# An antibody Fv against a Rap1a immunity protein domain

Our binder covered a patch of helices and adjoining loops, where acidic side chains lay among hydrophobic ones and stretches of backbone were open to hydrogen bonding. That surface belonged to a Rap1a immunity protein domain-containing protein from an unclassified Phenylobacterium.

Here is the target sequence: MNWLLLLSLVTAVPPPPPGVQGFVSAEDLTALCEPQDDSSALCLGYLVGALDQLLARQARRPAARHTLCLPKGLTAEMMRASVMDRVARNPTRRPQSAAEAVRQALEAEYPCTAGGAPLAR

And here is the antibody Fv we started from: VH: QVQLVQSGGEVKKPGASVKVSCKASGYNLRYIQLSWVRQAPGQGLEWMGWIILGSDRRNYEQKFQGRVTMTTDTSTGTAYMELRSLTSDDTAVYYCARLFDQNDFVIGDDIDFVWGQGTTVTVSS VL: DIQLTQSPDSLAVSLGERATINCKSSQSLFDSLINKNGLAWYQQKPGQPPKLLIYWASTRASGVPDRFSGSGSGTDFTLTISSLQAEDVAVYYCQQGKSYTYTFGGGTKVDIK

Predicted structure:
């Protein structure tokens, strides 16, 4: 079917097919991580992998420019709970990509002080 | 280091309720999973449920569903366990604890699996 | 529901000798994704709360003496005290951490003979 013919027939043009947003969508992540059951290993593996990439990228920058400061004693389950809680609090602002949703949640929960240290909670 | 300090012992009559507190202190306590475990005199450990500090996520052991309510006060870092409709079989030491979970591996440094000092609840006529 | 059965219920061991405690699970505690077993061992001395000794079936917690070791995989696990000391008189519990509905073994009391 000709796309130009579709433009002639309606006032709203369908958007072009989206590019690849990443392997995992934010919706897929929510479905994967919401239950605490046998699928938890896959959820936690994704979150740790995303965290490791964020930390690796950040390590190439001066500490004063760091945006993610992990507290001592953070565990994978605490991270999961914080990410899922943050995603639930802002459902209308949820990014489409799981990687971006995780980044936004972690940076919001674990920000740095001006000196590049974790905030005391 | 996480530290867990519980409220003092209580004596209750059958049919009453008890609410035990567990104050967590240490570095970044938000989203810590805390379990409640009880131990009747001369008996083993019995898991009752867990709650996540700063979240409404919780999971109760089936035996206690309908009788137990676990809550948190995130502003004080305190977890609560309320057990209703007490009988003499509920006489026990009640612990709050951070139990081992295979998915709770540490991203960074130390693993901090600690127990509160315990709260003795005695249910007697 | 994962049930844990400990054996023996009690044992008496001479100072400096080996104590061996078994824990059997009704379901496998092995997770092939992480290649680990979701089992822990706790020590409870009289009048004290329990203390974590071993997690991941074989990893000693910080500050735990190396005479304590854990072994096993799947459904069968063992806690070994290679040379019993006086301070090791306690009740020992296994705990599964694979399921989010945790369970404990019935406990094994260790005494000096």
């Amino acid at each position: 079917m000709n796309w130009l013919l579709l433009l002639s027939l309606v006032t709203a043009v369908p958007p072009p097919p989206p590019g690849v947003q990443g392997f995992v969508s934010a919706e897929d992540l929510t479905a994967l991580c919401e239950p605490q059951d046998d699928s938890s290993a896959l959820c936690l593996g994704y979150l740790v992998g995303a965290l490791d990439q964020l930390l690796a990228r950040q390590a190439r920058r001066p500490a004063a420019r760091h945006t993610l400061c992990l507290p001592k004693g953070l565990t994978a389950e605490m991270m999961r709970a914080s990410v899922m809680d943050r995603v639930a609090r802002n459902p209308t602002r949820r990014p489409q990509s799981a990687a971006e949703a995780v980044r936004q949640a972690l940076e919001a929960e674990y920000p740095c002080t001006a000196g590049g240290a974790p905030l005391a909670r | 280091q996480v530290q867990l300090v519980q409220s003092g012992g209580e004596v209750k009559k059958p049919g009453a309720s008890v609410k035990v507190s567990c104050k967590a202190s240490g570095y970044n306590l938000r989203y810590i999973q805390l379990s409640w475990v009880r131990q009747a005199p001369g008996q083993g450990l019995e898991w009752m449920g867990w709650i996540i500090l700063g979240s409404d996520r919780r999971n109760y052991e089936q035996k206690f569903q309908g009788r137990v309510t676990m809550t948190t006060d995130t502003s004080t870092g305190t977890a609560y366990m309320e057990l209703r409709s007490l009988t003499s079989d509920d006489t026990a030491v009640y612990y709050c604890a951070r139990l081992f979970d295979q998915n709770d591996f540490v991203i960074g440094d130390d693993i901090d699996f600690v127990w509160g000092q315990g709260t003795t609840v005695t249910v007697s006529s | 529901d994962i049930q844990l059965t400990q054996s023996p219920d009690s044992l008496a061991v001479s100072l400096g000798e080996r104590a061996t405690i078994n824990c059997k699970s009704s379901q496998s505690l092995f997770d092939s994704l992480i290649n680990k077993n979701g089992l822990a061992w706790y020590q409870q001395k009289p009048g004290q709360p329990p203390k974590l000794l071993i997690y991941w079936a074989s990893t000693r917690a910080s500050g735990v003496p190396d005479r304590f070791s854990g072994s096993g995989s799947g459904t069968d696990f063992t806690l070994t005290i290679s040379s019993l000391q006086a301070e090791d008189v306690a009740v020992y519990y296994c705990q599964q951490g694979k399921s989010y509905t945790y369970t404990f073994g019935g406990g094994t009391k260790v005494d000096i003979k």

Every structure was computed, and every verdict on binding came from a prediction about the interface, never from a measurement. Binder residues are marked HC for the heavy chain or LC for the light chain, and are numbered sequentially along each chain. We compared each candidate with the baseline, meaning the best design up to that point.

## 1. HC Y31H

The HC Y31H candidate's predicted affinity sank below the baseline. In CDR-H1, the tyrosine had rested against target M78, A81, S82, D85 and E109, with a hydrogen bond to D85. Histidine yielded no reliable model of the complex, but its smaller ring plausibly could not span the same surface.

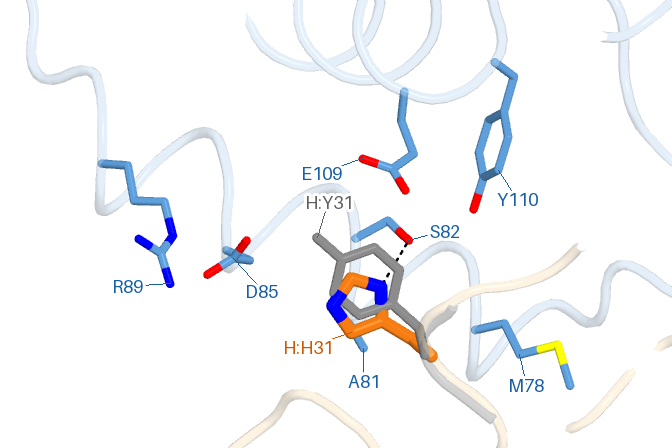
HC Y31H is shown near target M78, A81, S82, D85 and E109, with the old side chain gray, the new one orange and target residues blue. The close-ups each come from a single predicted structure, whose polar contacts are dashed; a bond that most other predictions lack is treated as absent in the text.

## 2. HC Y31R

The HC Y31R candidate's modelled binding underperformed the baseline. Arginine might have seemed a natural partner for target D85 and E109, yet its placement was too uncertain to read. Taken with histidine, this suggested that the site favored tyrosine's combination of a broad ring and a hydroxyl.

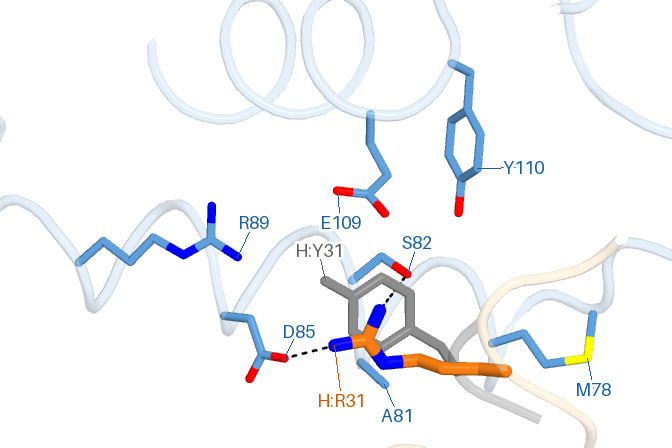
HC Y31R is shown with target residues including M78, D85, R89 and E109.

## 3. HC Q33K

HC Q33K strengthened predicted binding. This CDR-H1 glutamine had made no lasting contact, whereas lysine lay against target E77, presumably helped by their opposite charges. Elsewhere, HC N103 gained a backbone-to-backbone hydrogen bond with E77, and HC D101 no longer sat close to that like charge.

Two hydrogen bonds were given up, from HC R57 to the target E34 backbone and from LC Y100 to E77. We carried HC Q33K forward as the new baseline.

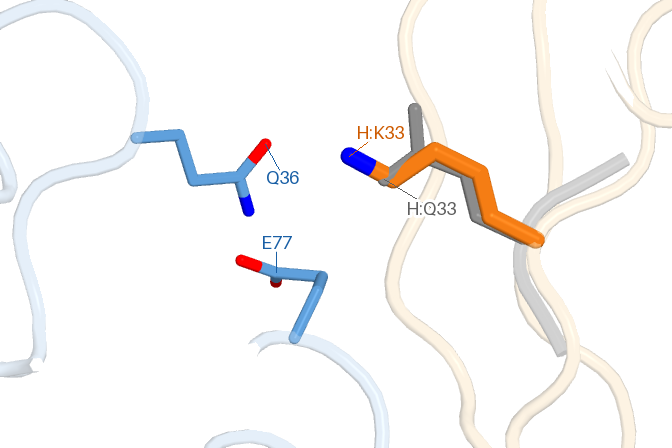
HC Q33K is shown beside target Q36 and E77.

## 4. HC V106S

The HC V106S mutation greatly boosted predicted affinity. In CDR-H3, valine had only grazed target L74 and T75. Serine hydrogen-bonded to the L74 backbone and settled against T75, so a small polar side chain seemed to suit this stretch.

The neighbors adjusted too. HC D109 met target G73 and hydrogen-bonded to its backbone, and LC L33 reached target L44. Meanwhile, HC D104 left target E77, and HC I107 lost both its contact with target L51 and its backbone bond to L74. The baseline now carried HC Q33K and HC V106S.

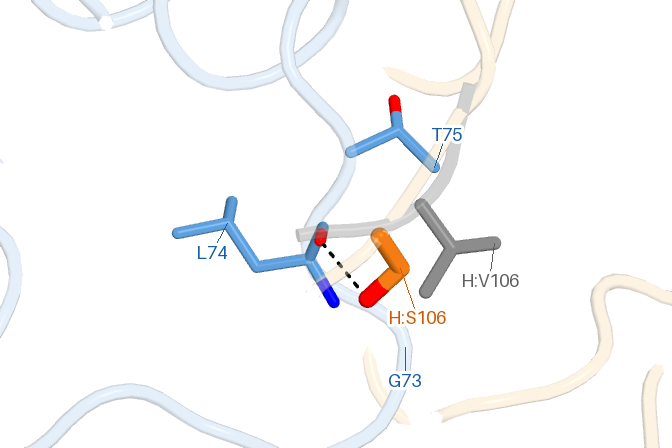
HC V106S is shown alongside target G73, L74 and T75.

## 5. LC K98Y

With LC K98Y built in, the target was predicted to find the Fv a much looser partner. This CDR-L3 lysine had no persistent contact with the target, and the tyrosine candidate gave no trustworthy pose. The contacts therefore offered no explanation.

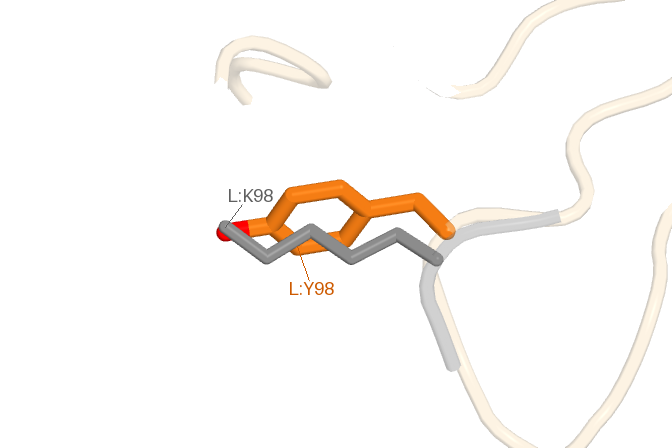
LC K98Y is shown with no target residue near enough to draw.

## 6. HC D110N

Predicted binding after HC D110N was on par with the baseline. Neither aspartate nor asparagine engaged the target consistently at this CDR-H3 position, which may be why removing the charge mattered so little. We kept the aspartate.

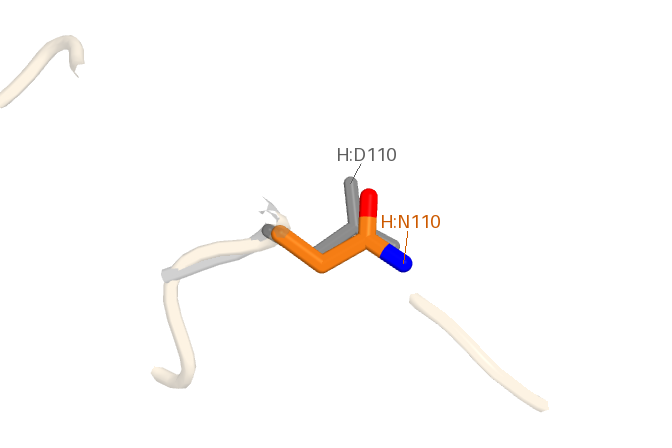
HC D110N is shown without target residues, none being close enough.

## 7. HC N103D

The HC N103D candidate's computed affinity fell far below the baseline. This CDR-H3 asparagine had nestled against target L44 and E77, sharing a backbone hydrogen bond with the latter. Aspartate could not be modelled there with confidence. It has nearly the same shape, so the likely trouble was a negative charge beside E77.

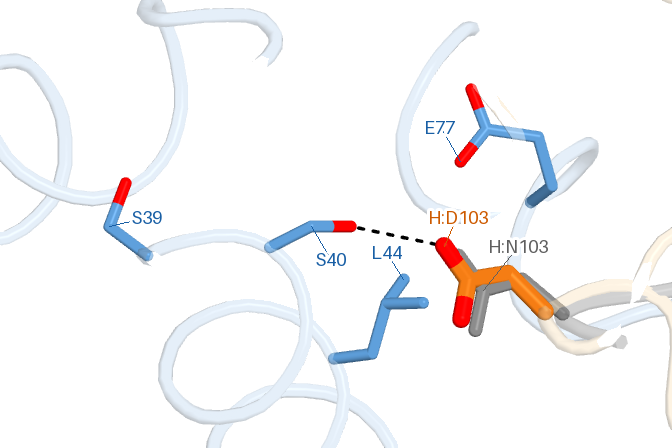
HC N103D is shown among target S39, S40, L44 and E77.

## 8. HC G108D

The HC G108D candidate's predicted binding trailed the baseline by a wide margin. The CDR-H3 glycine had made no stable contact, while aspartate touched target K72 and hydrogen-bonded to the G73 backbone. HC I107 also regained its backbone bond to target L74.

However, HC D109 lost its hold on G73, and HC S106 came off target T75. Glycine may have allowed a loop shape that aspartate could not, so the new contacts displaced more useful ones.

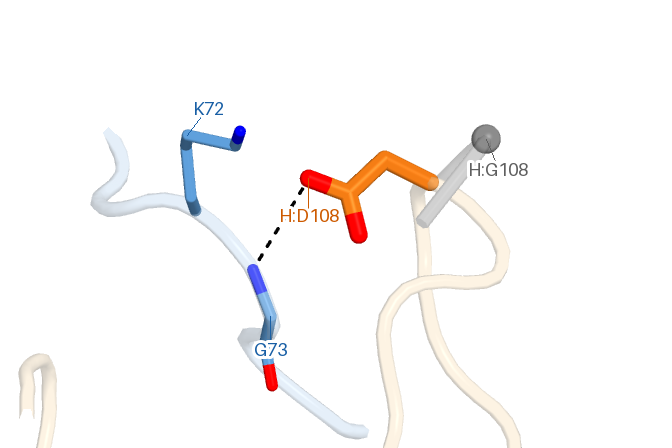
HC G108D is shown next to target K72 and G73.

## 9. HC S106K

HC S106K weakened predicted binding. Where serine had bonded to the target L74 backbone and leaned on T75, lysine merely brushed both, much as valine had. The bond between HC I107 and L74 returned, but HC D109 let go of target G73 and LC L33 left target L44. Both larger residues pointed to the same inference: this position suited serine's short reach and hydroxyl.

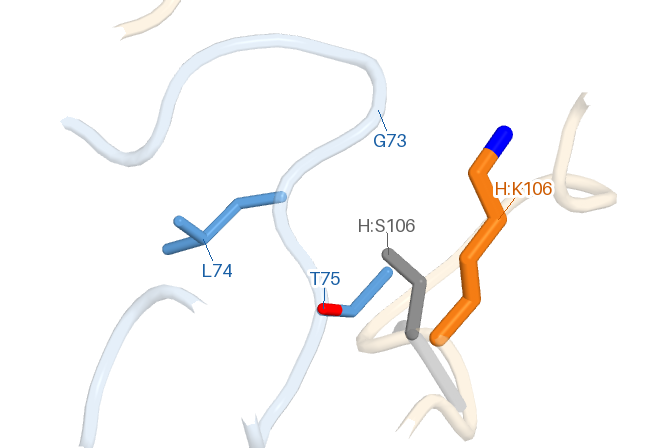
HC S106K is shown beside target G73, L74 and T75.

## 10. HC L29I

The HC L29I mutation left predicted affinity about where it was. Neither isomer made lasting contact with the target from this CDR-H1 position, and so conservative a swap probably preserved the loop. The baseline retained leucine.

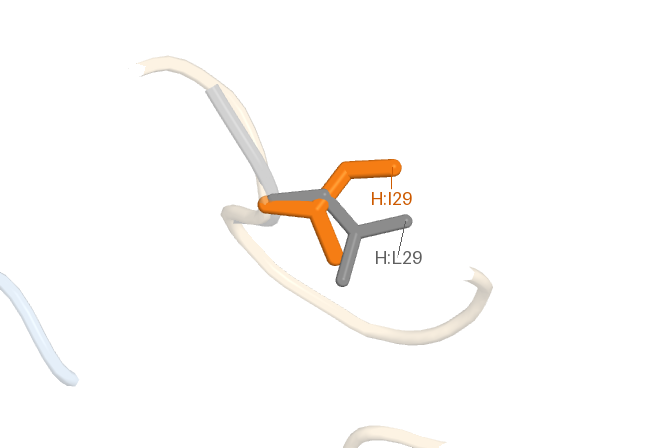
HC L29I is shown with no target residue within drawing distance.

## 11. HC N103V

Given HC N103V, the Fv became a far looser partner in the prediction. Valine scarcely reached target L44 and E77, and the backbone bond that asparagine had made with E77 disappeared. So did a salt bridge between HC K33 and E77, the contact of HC S106 with target T75, and the bond from HC D109 to target G73.

HC D104 moved back against E77, and HC I107 bonded to target L74 again. Valine is uncharged, so avoiding repulsion was apparently not enough. Together with aspartate, it suggested a preference for asparagine's neutral, polar side chain.

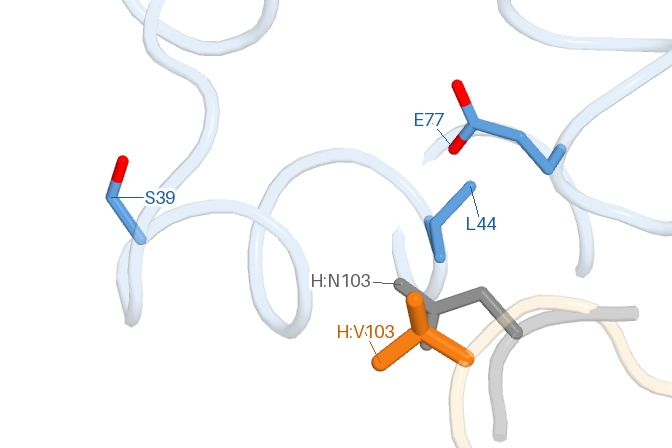
HC N103V is shown with target S39, L44 and E77.

## 12. HC K33D

Modelled binding after HC K33D was far worse than the baseline's. Lysine had lain against target E77 and formed a salt bridge with it, while aspartate produced no dependable pose. Charge offered a consistent reading of this position, with positive lysine favored over neutral glutamine and negative aspartate probably repelled.

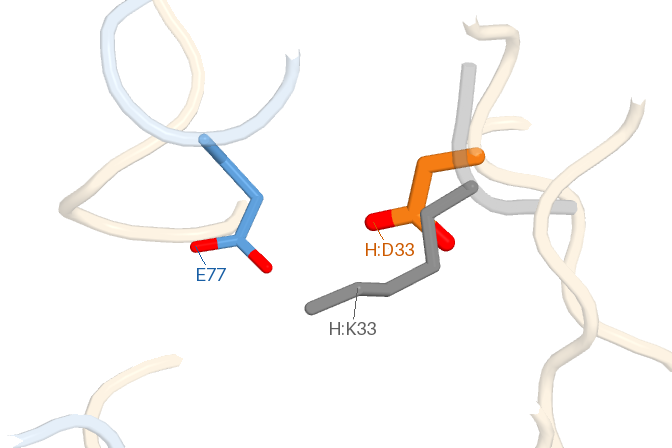
HC K33D is shown near target E77, with the candidate laid onto the earlier design's pose.

## 13. HC R57W

The HC R57W candidate's predicted affinity stayed roughly level with the baseline. In the baseline, this CDR-H2 arginine only skimmed target E34 and Q36. Tryptophan spread over target P35, A81 and M84, a reasonable setting for a large ring, and the contacts did not explain why that brought no gain. Arginine stayed.

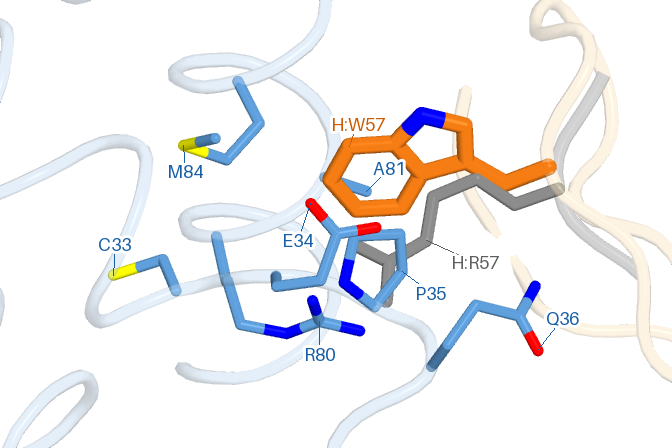
HC R57W is shown with target residues including E34, P35, Q36, A81 and M84.

## 14. LC S99G

The LC S99G candidate's computed binding paralleled the baseline. This CDR-L3 serine had made only glancing contact with target D38, and glycine made none that lasted, so there was probably little to lose. We did not carry it forward.

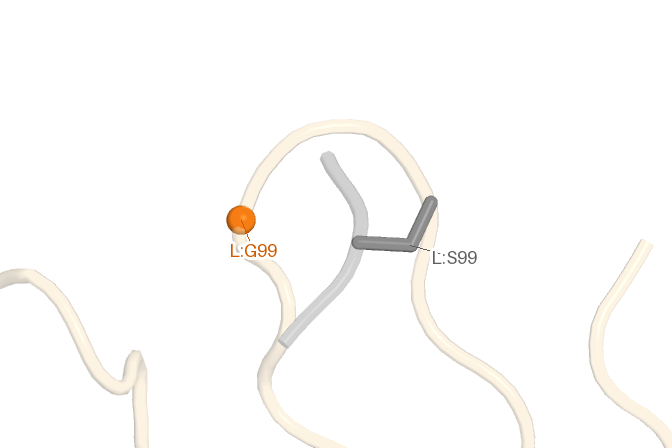
LC S99G is shown with the old binder laid onto the new pose and no target residue close enough to draw.

## What the predictions favored

The best design combined HC Q33K and HC V106S. Its predicted binding was far better than the starting Fv's, although the modelled interface carried only moderate confidence.

Here is its sequence: VH: QVQLVQSGGEVKKPGASVKVSCKASGYNLRYIKLSWVRQAPGQGLEWMGWIILGSDRRNYEQKFQGRVTMTTDTSTGTAYMELRSLTSDDTAVYYCARLFDQNDFSIGDDIDFVWGQGTTVTVSS VL: DIQLTQSPDSLAVSLGERATINCKSSQSLFDSLINKNGLAWYQQKPGQPPKLLIYWASTRASGVPDRFSGSGSGTDFTLTISSLQAEDVAVYYCQQGKSYTYTFGGGTKVDIK

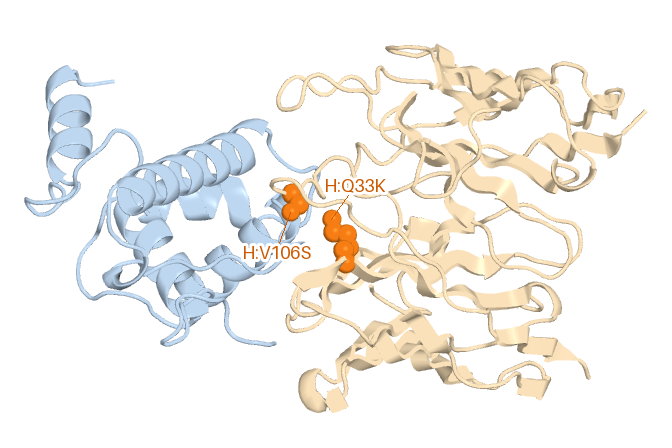
The whole final complex is shown with the target pale blue, the binder pale orange and side chains that differ from the start as orange spheres.

The predictions favored tyrosine at HC 31, covering target M78 and A81 and hydrogen-bonding to D85. Around target E77, they favored a positive lysine at HC 33 and a neutral, polar asparagine at HC 103. Along target G73 to T75, they favored a small serine at HC 106 and glycine at HC 108, with HC D109 bonded to the target backbone. HC F105 against target V48 and A76, and HC R30 paired with target E109, also supported the modelled interface, though neither was varied.

The predictions argued against acidic side chains facing E77, larger residues at HC 106 or HC 108, the replacements tried for HC Y31 and HC N103, and tyrosine at LC 98. Added contacts alone did not raise predicted affinity. What this target seemed to reward was a matching charge at E77 and a CDR-H3 that fitted closely along its backbone.